The target is precorrin-2 dehydrogenase from Alteromonadales, possibly just one domain of it.

Target sequence: MCIDHPLTERPKLSLTITRSLNVLVVGGGRAGYLKASSALKQKQLVTLLSERFNSECSALPCWQVQGDLYQWQWPDFEPFDLIYLALPWPHDEDKQQHLKQLCNQLMAKERLLCVSCRPELGNVVNPCVRQVGEYQLALSGSGDTPAVTRELTNSLAAHLAKIQQQENPL

Starting binder: QKIKPAFKLPPDSEALKKVEALAKKYGVDPKTLDPQDENFKKFQEALKKLNKQFSSAEFARAAVHLQRLN

Computed backbone of the complex, before any changes:
Amino acid sequence: MCIDHPLTERPKLSLTITRSLNVLVVGGGRAGYLKASSALKQKQLVTLLSERFNSECSALPCWQVQGDLYQWQWPDFEPFDLIYLALPWPHDEDKQQHLKQLCNQLMAKERLLCVSCRPELGNVVNPCVRQVGEYQLALSGSGDTPAVTRELTNSLAAHLAKIQQQENPL
Amino acid sequence: QKIKPAFKLPPDSEALKKVEALAKKYGVDPKTLDPQDENFKKFQEALKKLNKQFSSAEFARAAVHLQRLN
């Protein structure tokens, strides 16, 4: 969930990426699961990194590398085009500083970076996405009301499915 | 000197060779990973032992390489 006021004033560009990216998801909890699951449904090449993986993450059909993010430096991220930092923001100030410095380095190296709990530290965010037949529906709001955006996306996806059935009768 | 794409995997990485050998030993297809497959579970357990010999970054590089090759 992206909750930060600065995103309402930042530029947005919407693109559809039409090839598989190398995606790293850092985090073995619920947030990591959601990011990894979504990327897998969109046919991306996903690697999960965490010290521990919950049962949801363990059930995903992707590579799961046990490791400590705080032992990684920028060159270790070189294989990945898109990085999700799907961790709770750490309380430890040294870890916070490490993450802030890492985020700056990753963006300076032109990586796509989404920081789930601190989206202002990255350069991309995920819209709410639904696949409806051959169409992909994506809705991106301000980030202030993610539940509303999700409900609207679900409603629109249901409507699109009805329209498709009418246009493609058996 | 020419600027290369951001990702490049060494072709003779020791970690990559050992992960490839384990995948072959257990008949695991890197592109069709199934956590419910018994062979995949055995592969993952063997990987944990290898992961103690190499950094997690080396294994992540190997994972990317194996997924892209197949």
């Amino acid at each position: 969930m992206c909750i930060d006021h600065p995103l309402t004033e930042r530029p947005k560009l919407s693109l559809t990426i039409t090839r598989s990216l190398n995606v790293l998801v850092v985090g073995g909890g619920r947030a990591g699961y959601l990011k990894a699951s979504s990327a897998l449904k969109q046919k991306q090449l996903v690697t999960l990194l965490s010290e521990r993986f919950n049962s949801e993450c363990s059930a995903l059909p992707c590579w799961q590398v046990q490791g400590d993010l705080y032992q990684w430096q920028w060159p270790d991220f070189e294989p990945f085009d898109l990085i999700y930092l799907a961790l709770p923001w750490p309380h430890d100030e040294d870890k916070q500083q490490h993450l802030k410095q890492l985020c700056n380095q990753l963006m300076a190296k032109e990586r796509l970076l989404c920081v789930s709990c601190r989206p202002e530290l990255g350069n991309v965010v995920n819209p709410c996405v639904r696949q409806v037949g051959e169409y992909q529906l994506a809705l991106s709001g301000s980030g202030d009301t993610p539940a509303v955006t999700r409900e609207l996306t679900n409603s629109l996806a249901a409507h699109l499915a009805k329209i498709q059935q009418q246009e493609n009768p058996l | 000197q020419k600027i290369k794409p951001a990702f490049k995997l060494p072709p003779d990485s020791e970690a990559l060779k050992k992960v490839e050998a384990l995948a072959k030993k257990y008949g695991v297809d890197p592109k069709t990973l199934d956590p419910q497959d018994e062979n995949f579970k055995k592969f993952q357990e063997a990987l944990k032992k290898l992961n103690k010999q190499f950094s997690s970054a080396e294994f992540a590089r190997a994972a990317v390489h194996l997924q892209r090759l197949n």

All structures and changes in binding described here are computed predictions, with nothing measured.

## Design 1: S56G/R61L

What happens when the binder's third helix takes S56G and R61L?

Prediction: Affinity falls sharply. Binder S56 starts out hydrogen-bonded to target W72, while binder R61 forms a salt bridge with target E78, bonds to the P75 backbone and rests against P79. Glycine and leucine cannot make those side-chain bonds, and the variant has no reliable placement on the target. Either change could be responsible.

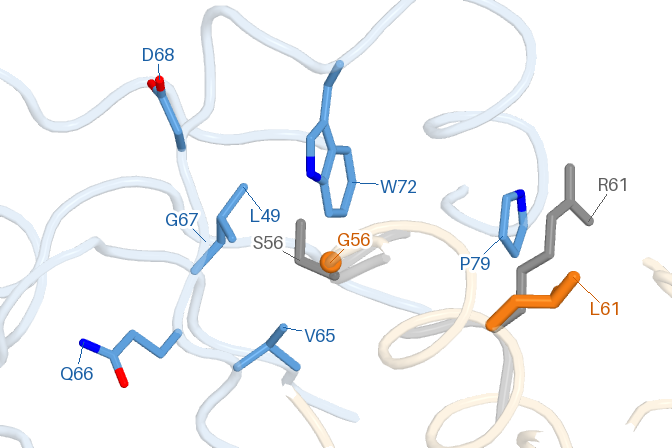
S56G/R61L near target W72 and P79, with old side chains in gray, new ones in orange and target residues in blue. Throughout, dashed lines are the polar contacts of just the one model drawn; the text follows the consensus of the predictions, so the two can differ.

## Design 2: L9F/N51Q/H65Y

How does the binder fare with L9F in a loop, N51Q in helix 2 and H65Y in helix 3?

Prediction: The modelled interface improves. Binder Q51 keeps the hydrogen bond that asparagine made to the backbone of target Q66, and binder positions 9 and 65 have no lasting target contact before or after. Further along, binder R68 gains bonds to the backbone of target S20 and L21. The benefit may be indirect and cannot be assigned to one change. All three carry forward in the best design so far.

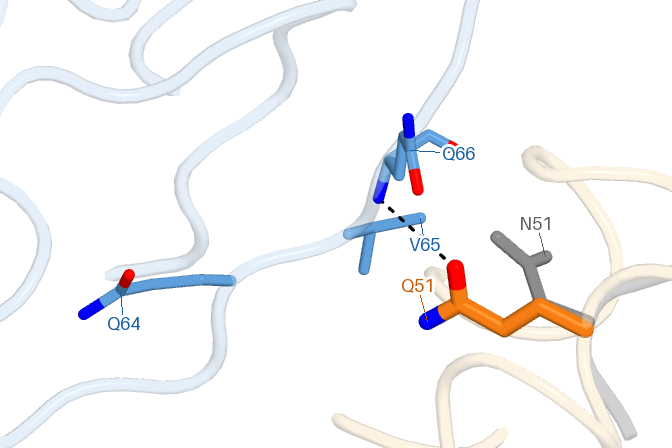
N51Q beside target Q64, V65 and Q66.

## Design 3: S56L/Q67V

What do S56L and Q67V do at opposite ends of helix 3?

Prediction: The binder is expected to bind much more weakly. Leucine cannot replace binder S56's hydrogen bond to target W72, and valine is shorter than binder Q67, which lay against target L45 and W63. No dependable bound structure emerges. Replacing S56 has again accompanied a large loss, though again with a second change.

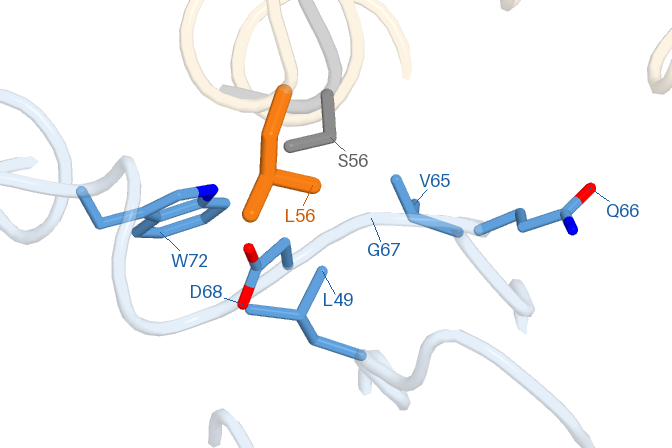
S56L laid onto the earlier design's pose, near target L49, D68 and W72.

## Design 4: F7E/A60V/R68Q

What follows from F7E in the opening loop with A60V and R68Q in helix 3?

Prediction: The modelled interface deteriorates badly, and the binder's position becomes uncertain. Binder F7 sat against target E78 and P79, so a glutamate there might be repelled by E78. Valine adds branching where binder A60 fitted against target W72 and F80. Glutamine shortens binder R68, which had bonded to target S20, L21 and N22. These possible costs cannot be separated.

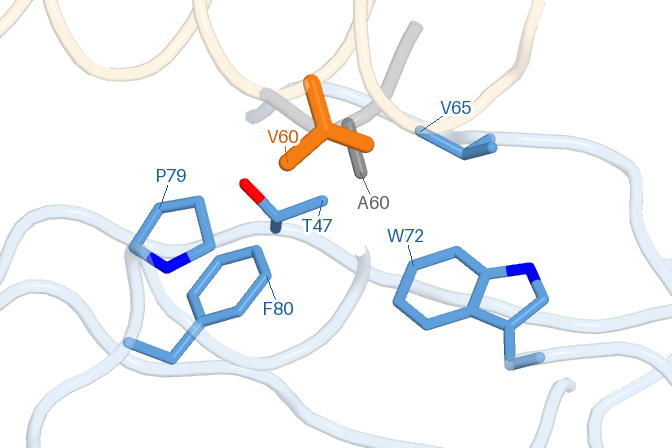
A60V among target V65, W72 and F80.

## Design 5: F7L/V64Q/Q67M

How do F7L in the loop and V64Q and Q67M in helix 3 affect binding?

Prediction: Affinity is far lower. Binder L7 loses phenylalanine's contact with target E78 and P79. Binder Q64 stays by target N22 but touches P79 instead of F80, while binder M67 retains the contacts with target L45 and W63. The binder's loop around L33 also loses some hold on the target. Putting a polar amide where valine met an aromatic ring is one plausible cost.

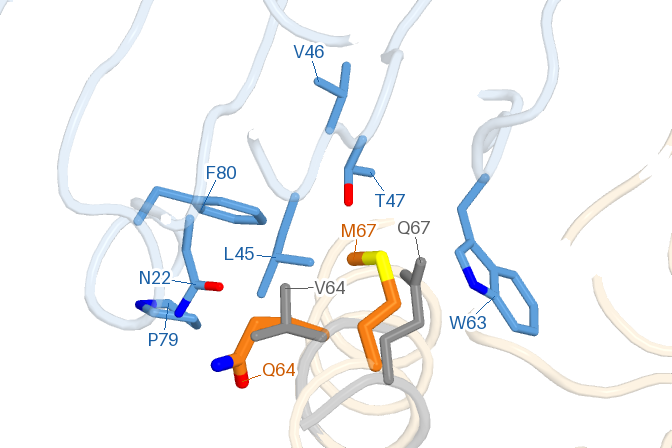
V64Q/Q67M near target N22, L45, W63, P79 and F80.

## Design 6: L47A

What does L47A do in the binder's second helix?

Prediction: Affinity is essentially unchanged. Alanine no longer reaches target W63 as leucine did. Binder Q51 settles against target V65 and Q66, while other contacts fade, including that of binder A60 with target F80. This leucine seems dispensable, but the best design so far keeps it.

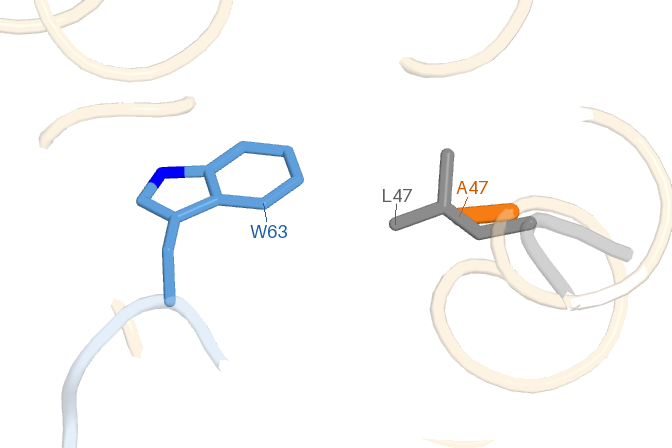
L47A next to target W63.

## Design 7: A63R

What is the effect of A63R, midway along helix 3?

Prediction: This change is expected to hurt a great deal. Binder A63 lies directly against target W63, and with arginine there the complex cannot be modelled convincingly. A methyl group probably lets the helix approach the tryptophan closely, leaving little room for a long, charged side chain.

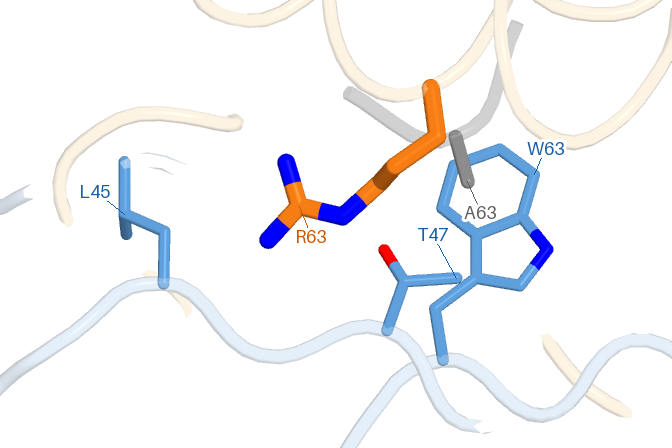
A63R near target L45, T47 and W63.

## Design 8: A60M

How does the binder respond to A60M, one helical turn earlier?

Prediction: Affinity drops steeply. Binder A60 nestles against target W72 and F80, whereas the methionine variant finds no trustworthy binding position. Methionine is also nonpolar, so size is the likely problem. That would fit the loss seen when valine occupied this position in design 4.

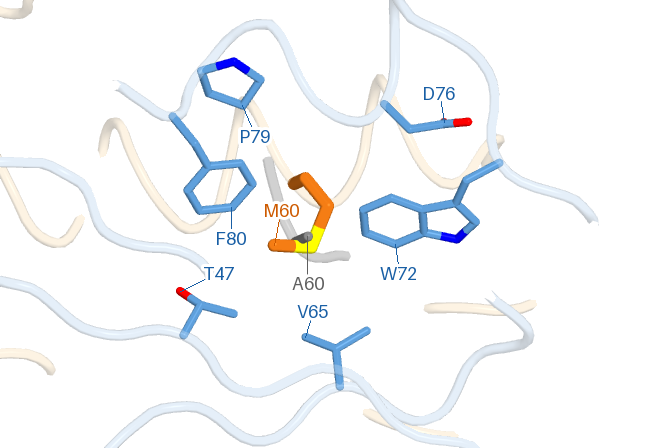
A60M among target V65, W72, P79 and F80.

## Design 9: A62L

And what about A62L in the same helix?

Prediction: Affinity rises. Neither alanine nor leucine holds a steady target contact here, but binder Q67 gains hydrogen bonds to target T47 and the V46 backbone. Some contacts lapse, including that of binder V19 with target W63. Leucine may adjust how the helix sits within the binder, although the contacts do not establish this. A62L joins the best design so far.

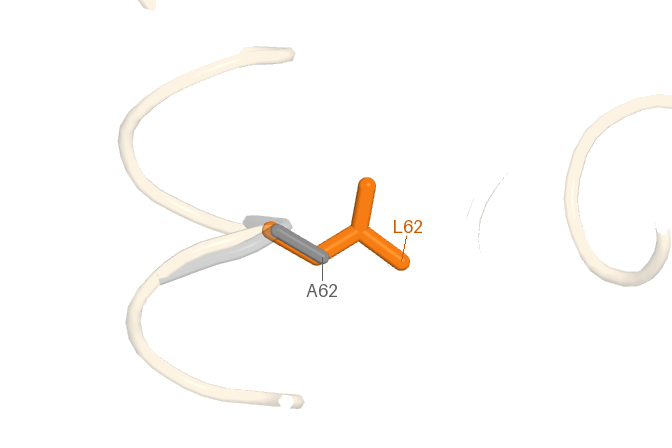
A62L, with no target residue close enough to be drawn.

## Design 10: L33R/R61K/R68K

What comes of L33R in a loop with R61K and R68K in helix 3?

Prediction: The binder is expected to bind more weakly. Binder R33 keeps leucine's contacts with target P61, C62 and W63 and adds a bond to the C62 backbone. Binder K61 still meets target P79 but loses the salt bridge to E78. Binder K68 only grazes target N22 and L45, without arginine's bonds to S20 and N22. Lysine preserves charge but not arginine's bonding geometry, which may matter, though no change is isolated.

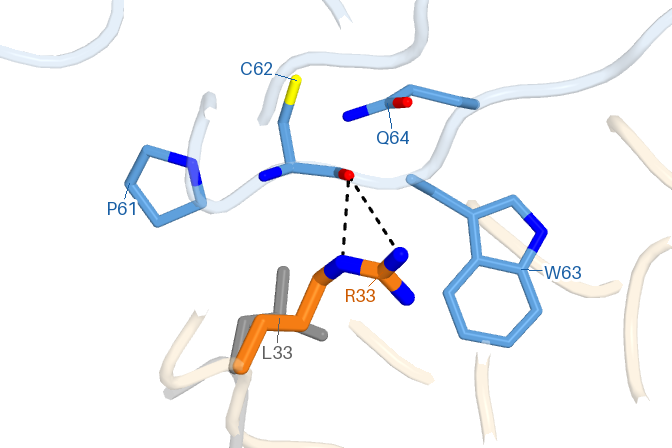
L33R beside target P61, C62 and W63.

## Design 11: R68H

What does R68H do by itself near the binder's C-terminus?

Prediction: Affinity stays about level. Histidine gives up the bond to the backbone of target S20, but still bonds to N22 and touches L45. Binder I3 also picks up contact with target R19. Arginine appears replaceable here, though it remains in the best design so far.

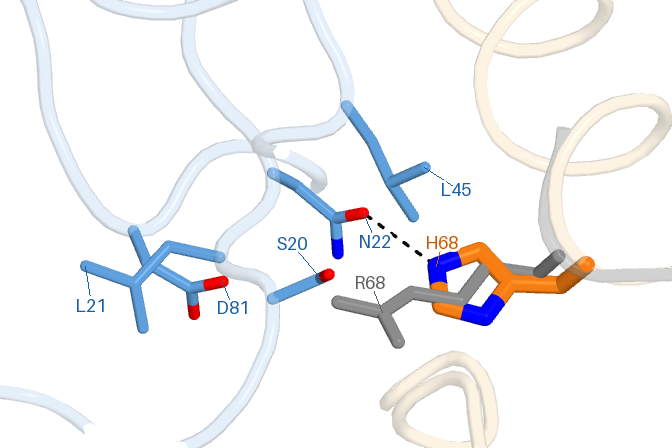
R68H near target S20, N22 and L45.

## Design 12: F7L/F59V/L66S

How does F7L in the loop combine with F59V and L66S in helix 3?

Prediction: Affinity is much lower, with no credible bound arrangement. Binder F7 touched target P79, binder F59 covered target W63 and V65, and binder L66 also leaned on W63. Every replacement is smaller, and serine is polar too. Removing so much nonpolar surface probably weakens the interface, and may disturb the binder's fold.

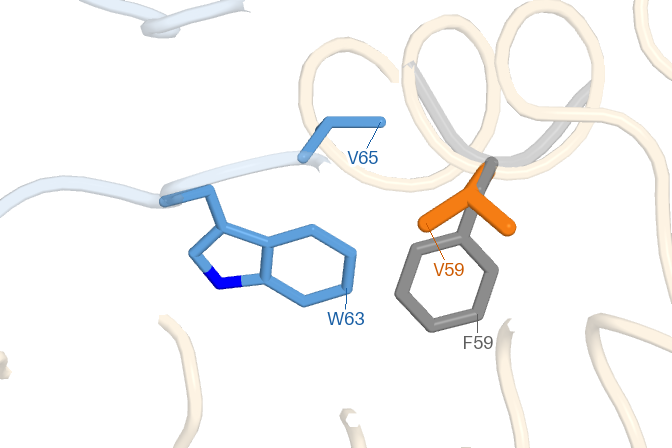
F59V beside target W63 and V65.

## Design 13: L47R/R68L

What if helix 2 takes L47R while helix 3 takes R68L?

Prediction: The binder is predicted to bind more tightly. Binder R47 stays against target W63, where an arginine can lie along the aromatic ring. Binder L68 gives up the bonds to target S20 and N22 but keeps a nonpolar contact with L45. Meanwhile, binder Q44 gains a bond to target Q64, and binder L62 now reaches target W63. Neither change can take sole credit, and both enter the best design so far.

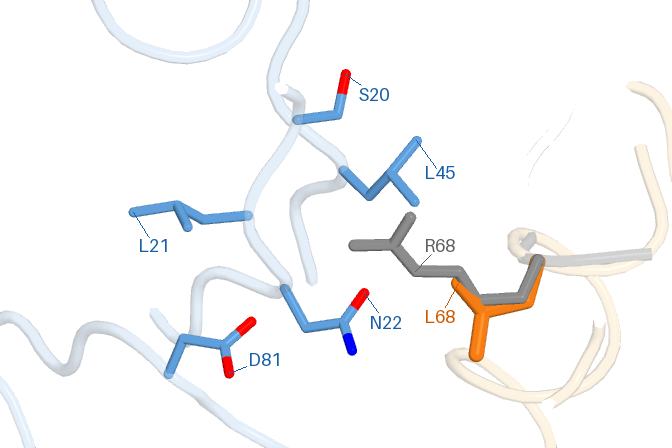
R68L near target S20, N22 and L45.

## Design 14: A63F

What happens with an aromatic ring in helix 3, through A63F?

Prediction: The modelled interface deteriorates. Phenylalanine keeps alanine's contact with target W63 and extends to V65, and binder F40, F43 and Q44 also come to touch W63. But binder F59 loses that tryptophan, and binder Q44 loses its bond to target Q64. As with arginine, the extra bulk seems to disrupt a close fit, though less severely.

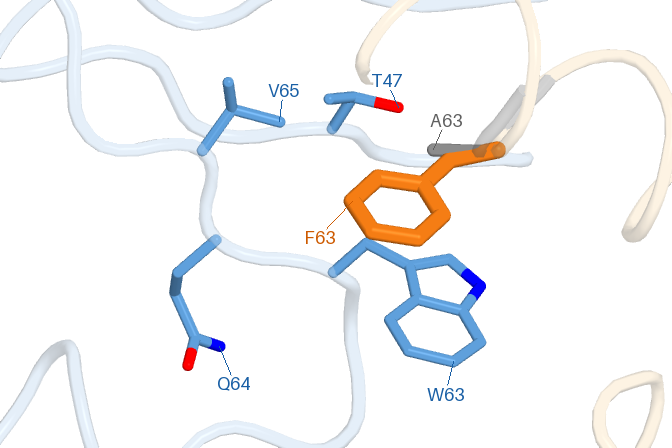
A63F near target T47, W63 and V65.

## Design 15: K8E/V19L/E20R

What do K8E in the opening loop and V19L and E20R in helix 1 bring?

Prediction: Together they are expected to hurt substantially. Binder positions 8 and 20 stay clear of the target, while L19 reaches target W63, which valine no longer did. Helix 3 loses contacts, including binder Q67's bond to target T47 and binder V64's contact with target N22. The charge reversals or the larger leucine may shift the binder, but the cause is unclear.

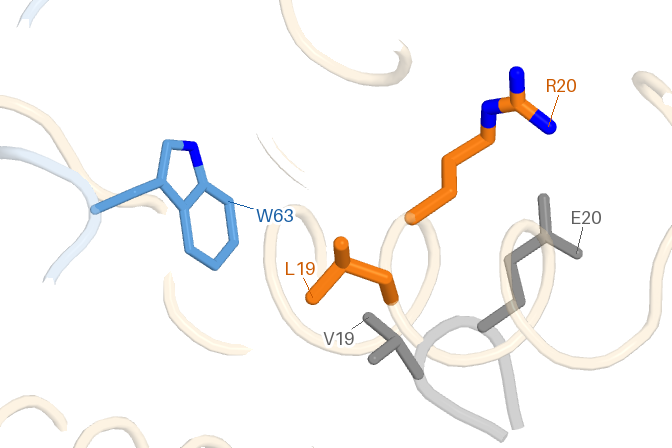
V19L/E20R, with target W63.

## Design 16: R47E

What does reversing a charge in helix 2 with R47E do?

Prediction: Affinity holds roughly steady. Glutamate rests against target W63, as arginine did. Binder Q44's bond to target Q64 disappears, while binder Q51 gains one to that residue's backbone. Positive charge does not seem necessary here. The best design so far retains R47.

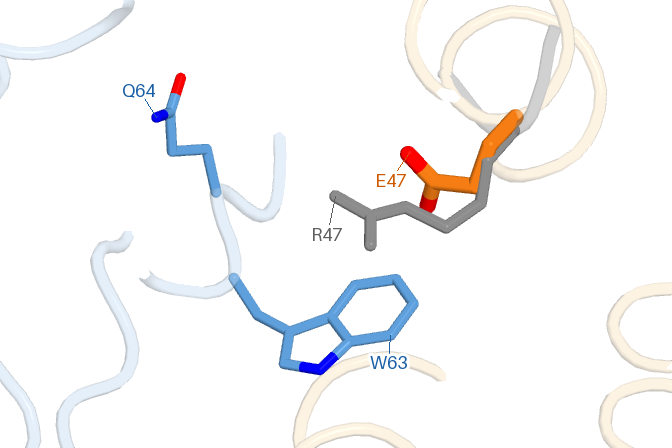
R47E beside target W63 and Q64.

## Design 17: Q67I

How does Q67I play out near the end of helix 3?

Prediction: Affinity falls. Binder Q67 bonded to target T47 and lay against W63, and isoleucine exchanges both for contact with target L45. Glutamine's reach and polar tip probably suit this spot better. That agrees with the losses in the designs carrying valine or methionine here, although those had other changes.

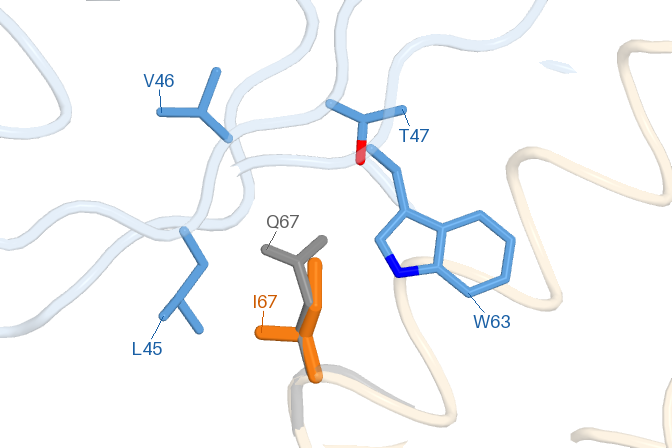
Q67I near target L45, T47 and W63.

## Design 18: V19L/T32D/S55P

What results from V19L in helix 1 with the loop changes T32D and S55P?

Prediction: Affinity is lower. Binder positions 32 and 55 make no persistent target contact in either form. Binder L19 again reaches target W63, and binder L62 again loses it, as in design 15. The two leucines may compete for space, but V19L never appears alone, so the loop changes could also be responsible.

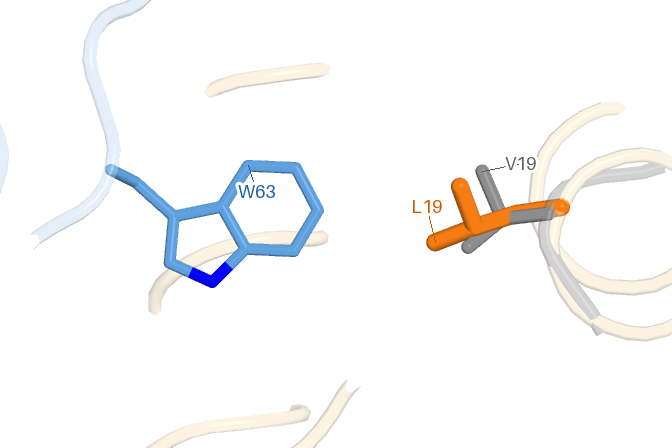
V19L next to target W63.

## Design 19: R47K

What difference does R47K make in helix 2?

Prediction: Affinity hardly moves. Lysine maintains the contact with target W63, while binder Q44's bond to target Q64 is lost. As with glutamate, neither the exact side chain nor that bond seems critical. R47 stays.

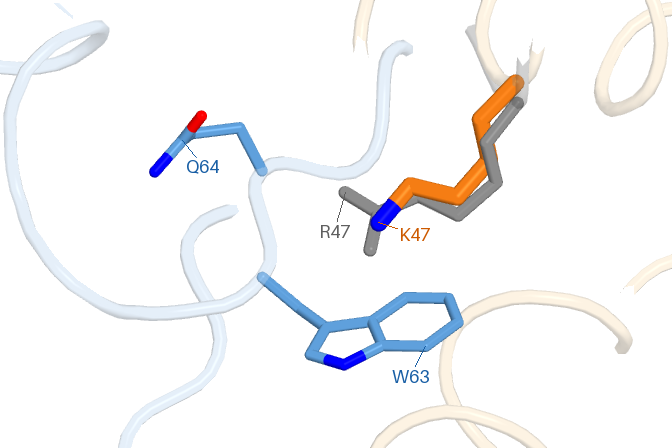
R47K beside target W63 and Q64.

## What the target wants

The best design overall is design 13, which carries L9F/L47R/N51Q/A62L/H65Y/R68L and is predicted to bind far more tightly than the starting binder. Its interface is modelled with confidence.

Final binder: QKIKPAFKFPPDSEALKKVEALAKKYGVDPKTLDPQDENFKKFQEARKKLQKQFSSAEFARLAVYLQLLN

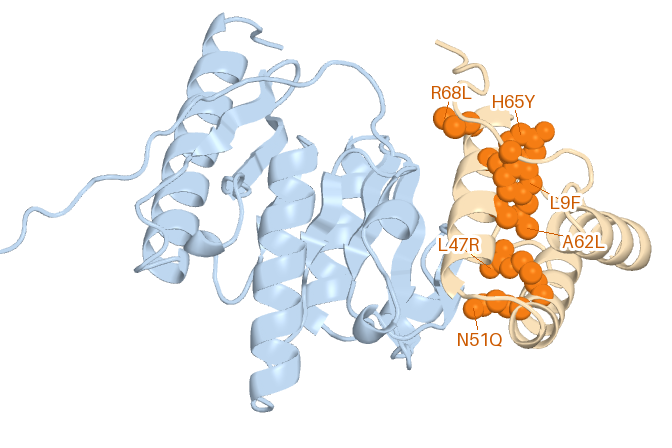
The final complex, with the target pale blue, the binder pale orange and side chains that differ from the start as orange spheres.

The predictions favor a binder that lays helix 3 close against the target's aromatic residues. Binder positions 60 and 63 do best as alanine, facing target W72 and F80 in the first case and W63 in the second. Larger side chains at either are expected to hurt, even when they add contacts.

Around target W63, the models favor nonpolar cover from binder L33, F59, L62 and L66, with binder V64 beside target P79 and F80. Of these, only L62 is supported by a single change, and its benefit may be indirect.

Polar groups are favored at the edges. Binder Q67 bonding to target T47 has the clearest support. Binder S56 at target W72 and binder R61 at target E78 also look worth keeping, though both were changed only in combinations. Binder Q51 keeps a bond to the backbone of target Q66.

Binder position 47 is predicted to tolerate small, nonpolar or charged side chains, and position 68 can do without arginine. What the predictions discourage is crowding the two alanines, thinning the nonpolar cover on target W63, and replacing the polar side chains at binder positions 56, 61 and 67 with nonpolar ones.